# Antibody Fv variants against a divalent cation tolerance protein

Target, the divalent cation tolerance protein from Hyphomicrobiales: MADDTPVLVYSTFPDTASARAAAGVLVRERLAACVNMIPGMKSVYVWKGNVEENTEIVFIAKTMQTRSDAVMATIRKYHPYDEPALIVLPTAGGAQSFCDWIEEQVAG

Starting Fv, numbered sequentially along each chain: VH: QVQLQQPGTDLVKPGASVKLSCKASGYTFTRYYMHWVKQRPGQGLEWIGNIAPGNGKINQNEKFKNKATLTVDKSSSTAYMHLSSLTSEDSAVYYCAILNGDFTYWGQGTTLTVSS VL: DIVMTQSQKFMSTSVGDRVSVTCKASQNINDYVAWYQQKPGQSPKALIYSASTRHSGVPDRFTGSGSGTDFTLTISDVQSEDLTEYFCEQYYDLRSTFGGGTKLEIK

Backbone model:
């Protein structure tokens, strides 16, 4: 089998409405089995020579590797940034029934 | 500190166009949607639309589809709203705002008067 | 679009009273509600976000409550400067919408 495995697509959002819009489309169009949206994350980074801190939403879409490009394209469509954080995280495994559920939800 | 700076007044004739500005400072301009809100004298707040300064994406109230055009200039951290074919119904205060829960800020508003 | 309804356009109250301003959403919006105060000739001032969280510097007498569709802004121990107008807003959707406003007047 072409090794289609569960993956997590990680992103961060500055606003709840954009995150929910992306999550809703991903689930409705069967691109992700579910999306975790975790508010209250503090990001720390350097901007114009200064360390800055902002509050963001962690966004994790549970999907299959073969869907990950479409997931990232959809997140970009609803994201207010030009270059949003978009990272595919591979999995080393998972509970079989949960992995099967992910695959079923995105199978079309 | 976050500031959204708008000109205080503008007086225009019916049928003309106007370009309202909102200069942002004190935060990363490309991070949050910029919203535009209309308030006619003695009336409530009416959402016009918003624009994501990072990529230019727009969400807009259908009522204003043929009235208002939203743009940004990232280099000057300035949002613009172009209002066309002005009538007396367009006389109002126009606010720019960030409307994002805990990160919420309003400009002081531009009072637009369309006078025959 | 999500309709936000403030059924009371005007409310009469007195200094020292407790008053509640209500707002109803046309659908479940969880807690994505903000409340604003607006004095004549001024821009709106943010009071509450996430239905119940006060913005920094907002007096304790302003309390937000509710979730889902029914939301309340309560002002305890009303002060003379509180006799002005209040708006709710939903930021659940990318297309934000506002309630029609409630003006508090002296009884």
């Amino acid at each position: 089998m072409a090794d289609d495995t569960p993956v997590l697509v990680y992103s961060t959002f500055p606003d709840t409405a954009s995150a929910r819009a992306a999550a809703g489309v991903l689930v409705r169009e069967r691109l992700a089995a579910c999306v975790n949206m975790i508010p209250g994350m503090k990001s720390v980074y350097v901007w114009k020579g200064n360390v800055e801190e902002n509050t963001e939403i962690v966004f994790i879409a549970k999907t299959m590797q073969t869907r990950s490009d479409a997931v990232m394209a959809t997140i970009r469509k609803y994201h207010p940034y030009d270059e949003p954080a978009l990272i595919v995280l591979p999995t080393a495994g998972g509970a079989q029934s949960f992995c099967d559920w992910i695959e079923e939800q995105v199978a079309g | 500190q976050v500031q959204l700076q708008q000109p205080g007044t503008d007086l225009v004739k019916p049928g003309a166009s106007v370009k309202l500005s909102c200069k942002a400072s004190g935060y990363t301009f490309t991070r949050y949607y910029m919203h535009w809100v209309k308030q006619r004298p003695g009336q409530g707040l009416e959402w016009i639309g918003n624009i994501a300064p990072g990529n230019g994406k727009i969400n807009q109230n259908e009522k204003f589809k043929n009235k208002a055009t939203l743009t940004v200039d990232k280099s000057s951290s300035t949002a613009y709203m172009h209002l066309s074919s002005l009538t007396s119904e367009d006389s109002a205060v126009y606010y720019c705002a960030i409307l994002n829960g805990d990160f919420t800020y309003w400009g002081q508003g531009t009072t637009l008067t369309v006078s025959s | 679009d999500i309709v936000m309804t403030q059924s009371q356009k005007f409310m009469s109250t007195s200094v020292g009273d407790r008053v509640s301003v209500t707002c109803k959403a046309s659908q479940n919006i969880n807690d994505y509600v903000a409340w604003y105060q607006q004095k004549p000739g001024q821009s709106p001032k943010a009071l509450i976000y996430s239905a119940s969280t006060r913005h920094s510097g907002v007096p304790d007498r302003f309390t937000g409550s509710g979730s889902g569709t029914d939301f309340t802004l309560t002002i305890s121990d009303v002060q003379s400067e509180d006799l002005t107008e209040y708006f709710c807003e939903q930021y659940y959707d990318l297309r934000s919408t506002f309630g029609g406003g409630t003006k508090l007047e002296i009884k």

All structures and effects described here are model predictions, untested by experiment.

## 1. Heavy-chain D102M

Heavy-chain D102M sharply decreased predicted affinity, and the starting design remained the template. Asp102, in CDR-H3, had made no steady contact with the target, yet with methionine the complex could not be modelled confidently. The contacts did not explain this, although the aspartate may have supported the loop's shape.

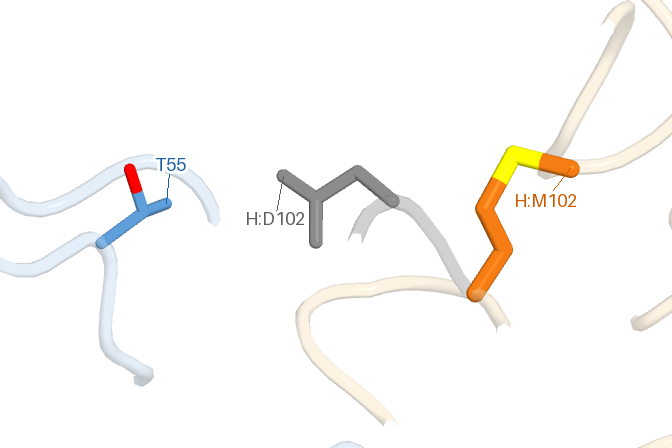
Heavy-chain D102M is shown with target Thr55, with the old side chain in gray, the new one in orange and the target in blue. Dashes in these pictures mark polar contacts in a single prediction; the text goes by what most predictions agree on, which may be fewer bonds.

## 2. Light-chain L94H

With light-chain L94H, in CDR-L3, the variant ranked worse. Histidine lay against target Ala17 and Ser18, as leucine had, so the local contacts offered no explanation. Elsewhere, heavy-chain Thr28 and Arg31 gained hydrogen bonds to target Tyr45, while Arg31 lost contacts with target Pro14, Thr55 and Glu56.

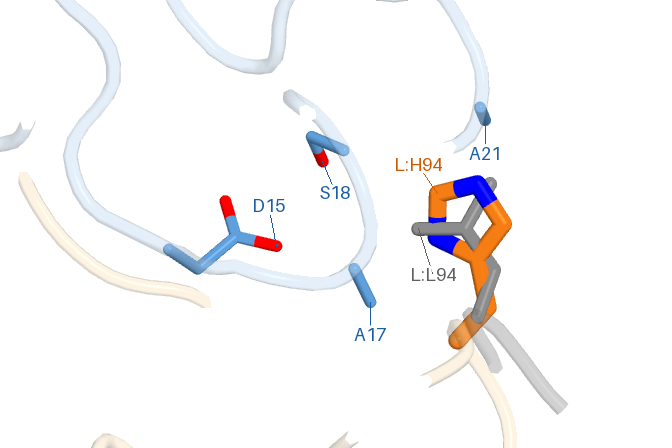
Light-chain L94H is shown with target Asp15, Ala17, Ser18 and Ala21.

## 3. Heavy-chain G54D

Heavy-chain G54D increased predicted affinity, and this variant became the template. In CDR-H2, glycine had only grazed target Pro80 and Asp82. Aspartate rested against target Tyr81 and hydrogen-bonded to the backbone of target Asp82. A short carboxylate is a good partner for an exposed backbone NH, so it probably helped anchor this target loop despite the nearby negative charge.

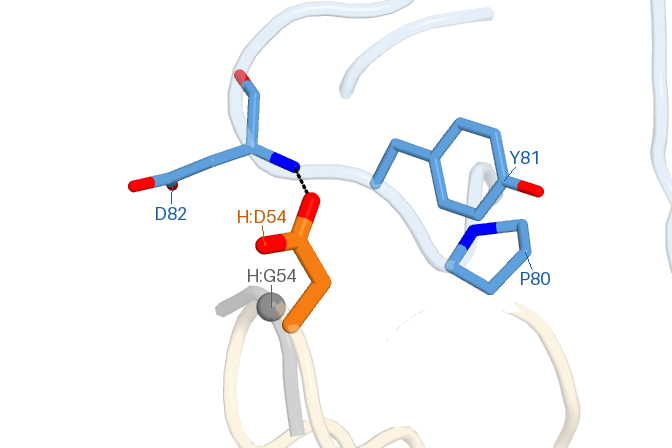
Heavy-chain G54D is shown with target Pro80, Tyr81 and Asp82.

## 4. Heavy-chain Y32H, Y33W and P53A

The predicted effect of heavy-chain Y32H, Y33W and P53A was positive, and all three entered the template. In CDR-H1, His32 exchanged tyrosine's contact with target Pro14 for a hydrogen bond to target Asn54. Trp33 kept the contact with target Pro80 and added hydrogen bonds to target Asp15 and Ser18, suggesting that the indole could bridge two target segments.

Neither residue at position 53, in CDR-H2, contacted the target steadily. Heavy-chain Thr28 and Phe29 gained contacts with target Tyr45 and Trp47, respectively, while heavy-chain Arg31 lost some hydrogen bonds. No single edit could be credited.

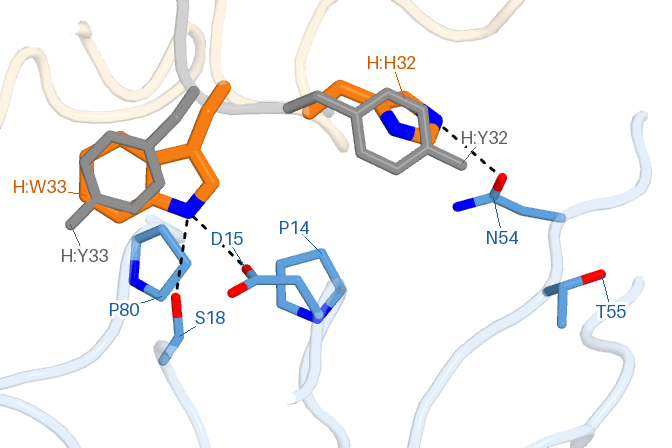
Heavy-chain Y33W and Y32H are shown with target Pro14, Asp15, Ser18, Asn54 and Pro80.

## 5. Heavy-chain T28I with light-chain Y32E and L94E

Combining heavy-chain T28I with light-chain Y32E and L94E gave a variant that ranked better and became the template. In CDR-H1, Ile28 gave up threonine's hydrogen bond to target Tyr45 but covered target Tyr45, Trp47 and Glu52, a plausible fit of hydrocarbon against aromatic rings.

In CDR-L1, Glu32 replaced tyrosine's contacts with target Thr16 and Arg20 with a salt bridge to Arg20. Light-chain Glu94 touched target Ala21 as well as Ala17 and Ser18. Heavy-chain Arg31 lost its salt bridge to target Glu56 and hydrogen-bonded to Tyr45, while heavy-chain Trp33 lost its bond to Ser18. The edits' separate contributions were unresolved.

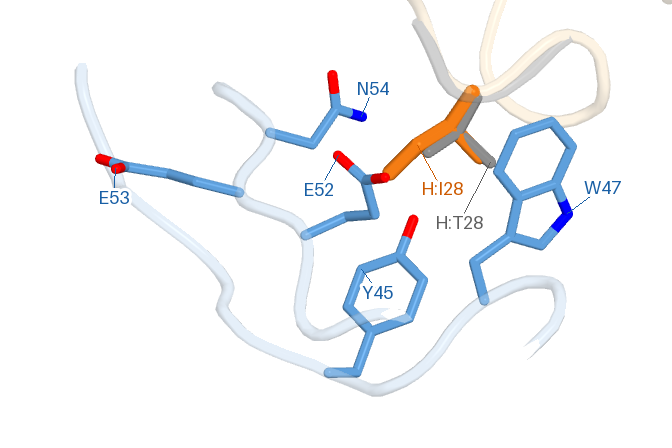
Heavy-chain T28I is shown with target Tyr45, Trp47, Glu52 and Asn54.

## 6. Heavy-chain D54Y with light-chain E32Y and Y92W

Predicted affinity decreased greatly with heavy-chain D54Y and light-chain E32Y and Y92W. Tyr54 still touched target Tyr81 and Asp82 but lacked the backbone hydrogen bond, and neighboring heavy-chain Asn55 lost its hold on Tyr81. Light-chain Tyr32 offered target Arg20 a hydrogen bond in place of the salt bridge. In CDR-L3, Trp92 retained tyrosine's contacts with Arg20. Losing the carboxylates seemed the likeliest cause.

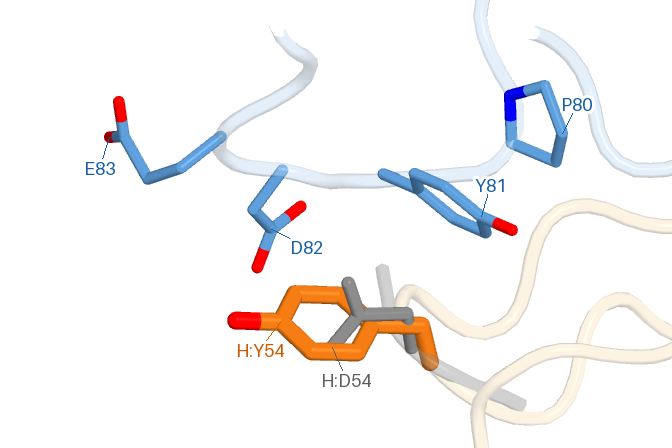
Heavy-chain D54Y is shown with target Pro80, Tyr81 and Asp82.

## 7. Heavy-chain R31E and N100T with light-chain E32Y

The variant carrying heavy-chain R31E and N100T and light-chain E32Y ranked far worse. No reliable binding arrangement emerged, so new contacts could not be assessed. In the template, Arg31 had engaged target Tyr45 and Tyr81, Asn100 had bonded to the target Pro14 backbone from CDR-H3, and Glu32 had paired with target Arg20. Disturbing all these sites together may have left too little to orient the Fv.

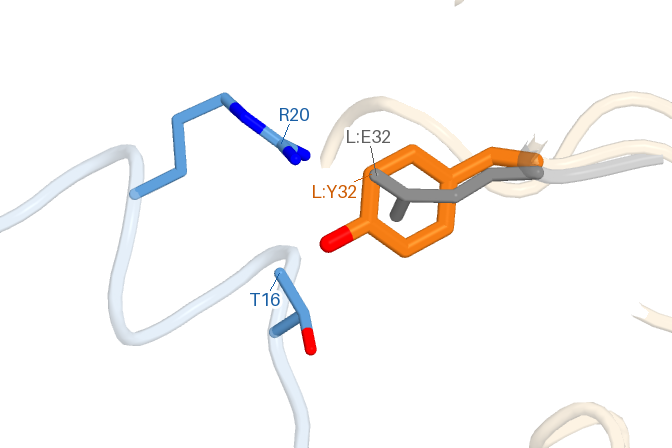
Light-chain E32Y is shown with target Thr16 and Arg20, with the variant laid onto the template's pose.

## 8. Heavy-chain Y27T and N55Y with light-chain E94D

Heavy-chain Y27T and N55Y, together with light-chain E94D, had a strongly negative predicted effect. In CDR-H2, Asn55 had hydrogen-bonded to the backbone of target His79, Pro80 and Tyr81. Tyr55 kept only a backbone-to-backbone bond with Pro80, suggesting that a ring could not replace the compact amide. The shorter Asp94 merely brushed target Ala17, and Thr27 lost tyrosine's faint contact with target Trp47.

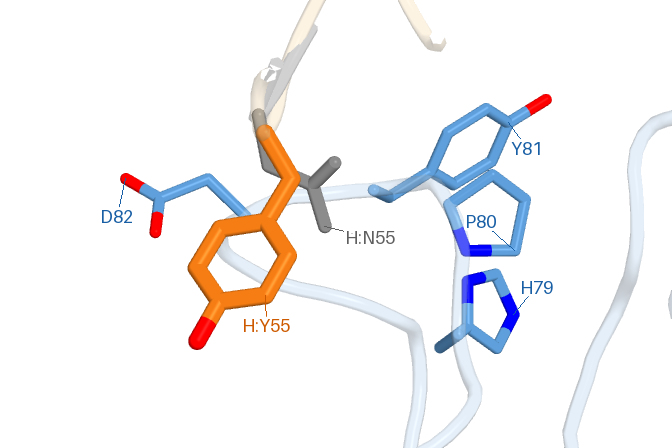
Heavy-chain N55Y is shown with target His79, Pro80, Tyr81 and Asp82.

## 9. Heavy-chain T30D and R31V with light-chain E94Y

A large decrease in predicted affinity followed heavy-chain T30D and R31V with light-chain E94Y. Asp30, like threonine, stayed at the margin of target Trp47 and Tyr81. Val31 touched target Asn54, apparently lacking arginine's reach to target Tyr45 and Tyr81, and heavy-chain His32 lost its bond to Asn54. Light-chain Tyr94 retained only target Ala21. Both chains had thus given up contacts.

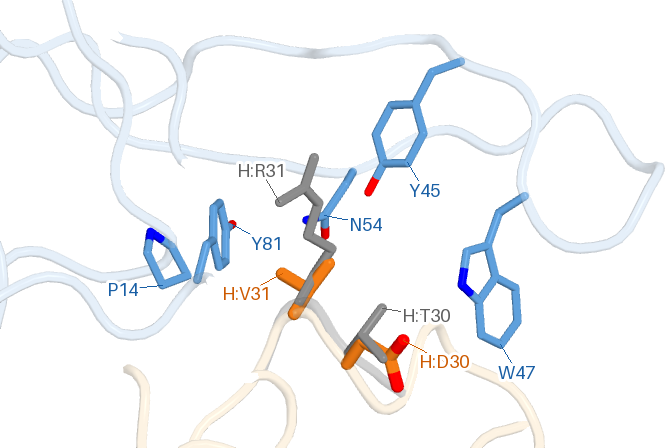
Heavy-chain R31V and T30D are shown with target Tyr45, Trp47, Asn54 and Tyr81.

## 10. Heavy-chain I28L, W33Y and A52S

With heavy-chain I28L, W33Y and A52S, the variant ranked worse. Leu28 preserved isoleucine's contacts and added target Asn54. Tyr33 stayed against target Pro80 but lost Asp15 and Ser18. In CDR-H2, Ser52 kept alanine's contact with Pro80 and added a hydrogen bond to its backbone, while heavy-chain Asn55 lost its bond to target Tyr81. The new bond may not have made up for those lost.

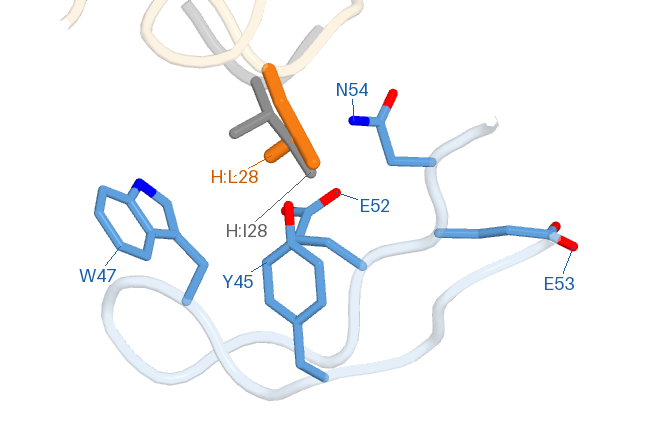
Heavy-chain I28L is shown with target Tyr45, Trp47, Glu52 and Asn54.

## 11. Heavy-chain H32K, A52R and D54V

Heavy-chain H32K, A52R and D54V greatly decreased predicted affinity. The model found no dependable placement for this Fv. The edits removed the partners of target Asn54 and the Asp82 backbone, and put a long, charged side chain where alanine had met target Pro80. Crowding or lost hydrogen bonds could have been responsible.

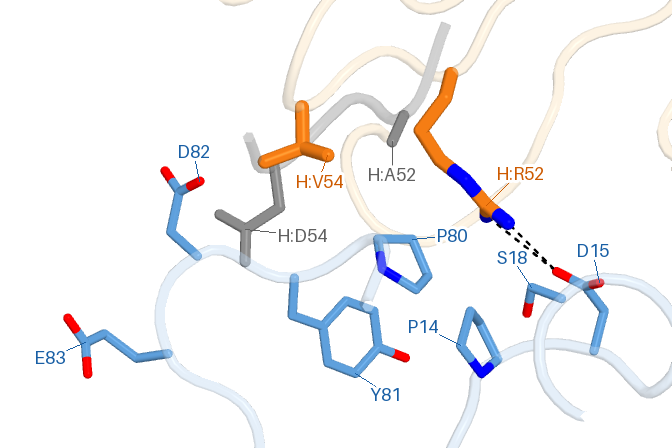
Heavy-chain D54V and A52R are shown with target Asp15, Pro80, Tyr81 and Asp82.

## 12. Light-chain Y92W

Light-chain Y92W alone left predicted affinity essentially unchanged, and the template kept tyrosine. Both rings lay against target Arg20, and both residues hydrogen-bonded to it through their own backbone, which needs no particular side chain. This pointed to the other two edits as the source of variant 6's decrease.

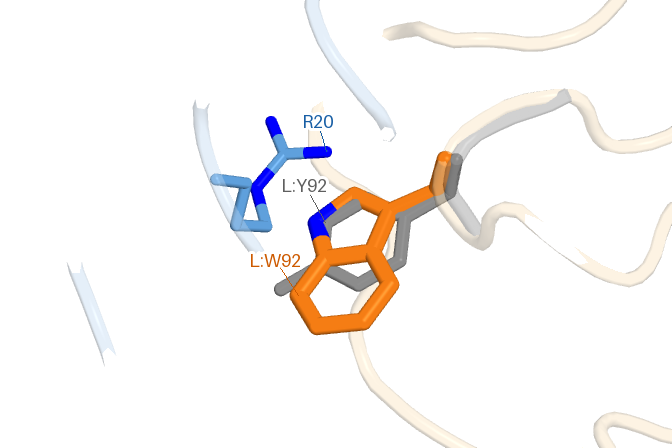
Light-chain Y92W is shown with target Arg20.

## 13. Light-chain N30R

The predicted effect of light-chain N30R was neutral, and it was not retained. Asparagine and arginine both only skimmed target Arg20 from CDR-L1. The position was probably too peripheral for the added positive charge to matter.

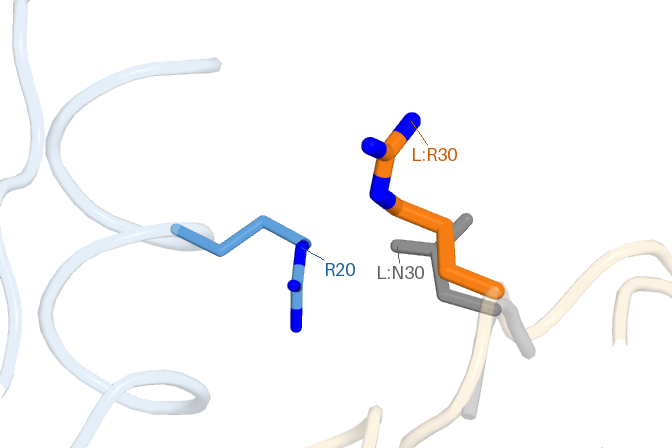
Light-chain N30R is shown with target Arg20.

## 14. Heavy-chain I28T, N55H and N100G

Heavy-chain I28T, N55H and N100G together ranked worse than the template. Thr28 hydrogen-bonded to target Tyr45 and touched Trp47 but covered less of that strand surface. His55 lost the bonds to the target His79 and Tyr81 backbone, and Gly100 lost the bond to target Pro14. Both asparagines had gripped target backbone, and their replacement plausibly contributed.

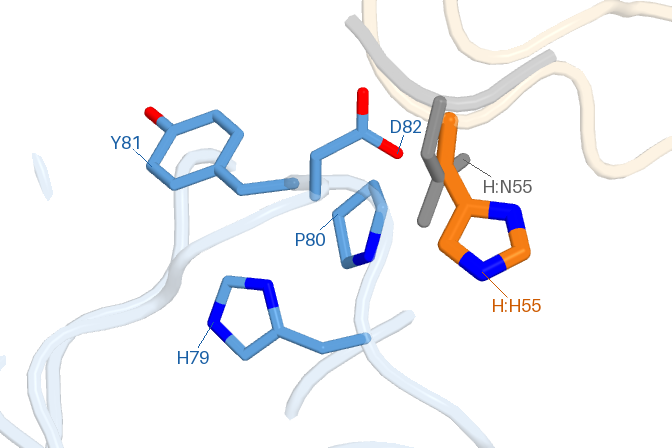
Heavy-chain N55H is shown with target His79, Pro80, Tyr81 and Asp82.

## 15. Heavy-chain N55D and K57T with light-chain Y92H

For heavy-chain N55D and K57T with light-chain Y92H, the predicted effect was strongly negative. Asp55 matched asparagine in size but lacked its side-chain hydrogen-bond donor. It lost the bonds to target His79 and Tyr81 and brought a like charge close to target Asp82, a likely liability. Thr57 lost only glancing contacts with target Tyr78 and His79, while light-chain His92 added a hydrogen bond to target Arg20.

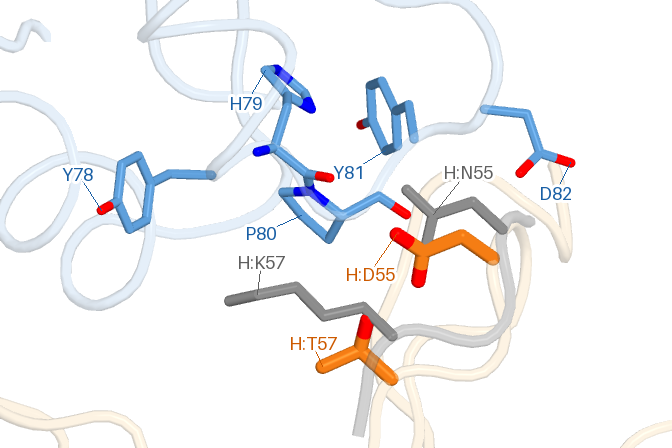
Heavy-chain N55D and K57T are shown with target Tyr78, His79, Pro80, Tyr81 and Asp82.

## 16. Heavy-chain I28L

On its own, heavy-chain I28L ranked about level with the template, which kept isoleucine. Leucine covered the same target Tyr45, Trp47 and Glu52 surface and also reached Asn54. Either aliphatic shape seemed acceptable, implicating W33Y or A52S in variant 10's decrease.

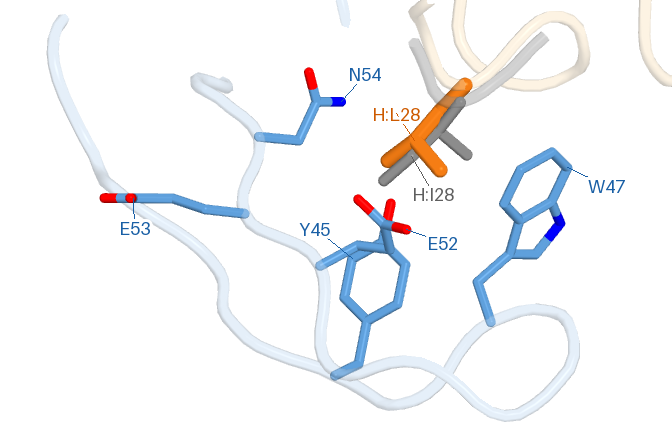
Heavy-chain I28L is shown with target Tyr45, Trp47, Glu52 and Asn54.

## 17. Heavy-chain I28T and H32Y with light-chain E94L

Predicted affinity decreased when heavy-chain I28T and H32Y and light-chain E94L restored three starting residues. Thr28 hydrogen-bonded to target Glu52 but left the aromatic patch, Tyr32 lost the bond to target Asn54, and Leu94 no longer reached target Ala21. Heavy-chain Arg31 also shifted away from target Tyr45 and Tyr81. This supported the template's residues as a group.

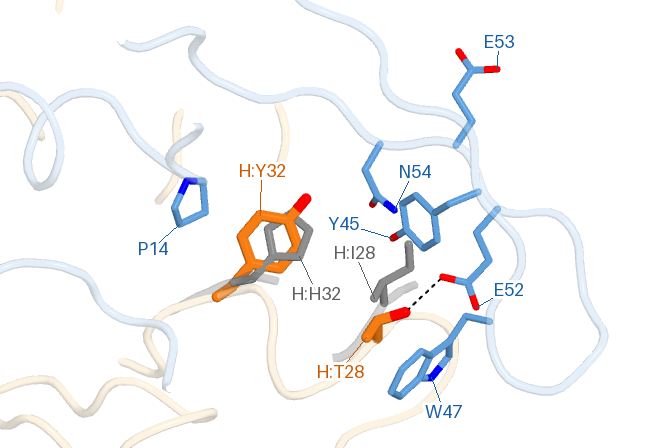
Heavy-chain I28T and H32Y are shown with target Pro14, Tyr45, Trp47, Glu52 and Asn54.

## 18. Heavy-chain R31L, A52M and D54R

The heavy-chain R31L, A52M and D54R variant ranked far worse. Leu31 still touched target Tyr45 and Tyr81, trading the Tyr45 hydrogen bond for one from its own backbone to Tyr81. Met52 reached target Tyr81 as well as Pro80, but Arg54 lost the bond to the target Asp82 backbone. Heavy-chain Asn55 lost its bonds to target His79 and Tyr81 while gaining one to Asp82, suggesting that bulkier neighbors had displaced it.

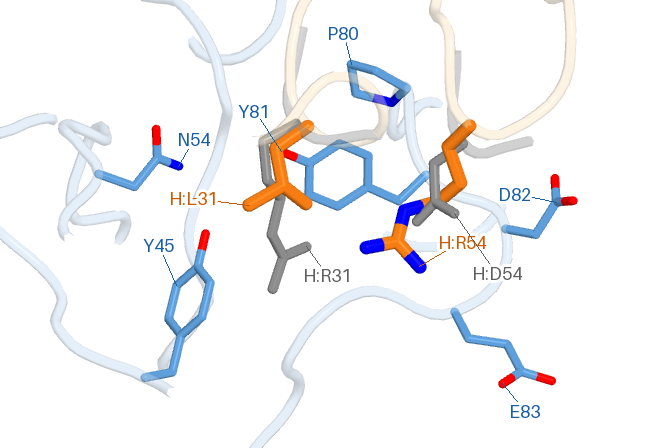
Heavy-chain R31L and D54R are shown with target Tyr45, Pro80, Tyr81 and Asp82.

## The final design and what the target favored

Variant 5 was the best overall, ranking far better than the start, with a confidently modelled interface. It carried heavy-chain T28I, Y32H, Y33W, P53A and G54D, and light-chain Y32E and L94E.

Final Fv: VH: QVQLQQPGTDLVKPGASVKLSCKASGYIFTRHWMHWVKQRPGQGLEWIGNIAADNGKINQNEKFKNKATLTVDKSSSTAYMHLSSLTSEDSAVYYCAILNGDFTYWGQGTTLTVSS VL: DIVMTQSQKFMSTSVGDRVSVTCKASQNINDEVAWYQQKPGQSPKALIYSASTRHSGVPDRFTGSGSGTDFTLTISDVQSEDLTEYFCEQYYDERSTFGGGTKLEIK

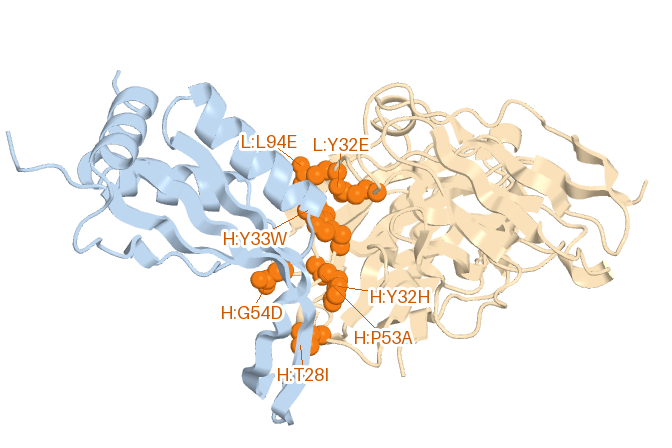
The final complex is shown with the target in pale blue, the binder in pale orange and the side chains that differ from the start as orange spheres.

The predictions favored compact hydrogen-bonding side chains along the backbone of target His79 to Asp82, supplied by heavy-chain Asp54 and Asn55, with the small Ala52 against target Pro80. Of the retained edits, only G54D was isolated, so the other preferences were less certain.

At target Tyr45 and Trp47, the favored arrangement was heavy-chain isoleucine or leucine at 28, Phe29, and the long, polar Arg31. Heavy-chain His32 bonded to target Asn54, Trp33 spanned target Asp15 and Pro80, and Asn100 held the target Pro14 backbone. Against the target helix, the predictions favored light-chain Glu32 opposite Arg20, tyrosine or tryptophan at 92, and Glu94 along Ala17, Ser18 and Ala21.

The predictions argued against bulky residues at heavy-chain 52, 54 and 55, a negative charge at heavy-chain 55, and histidine at light-chain 94. They also favored keeping heavy-chain Asp102, whose replacement by methionine was costly even though it had no steady contact with the target.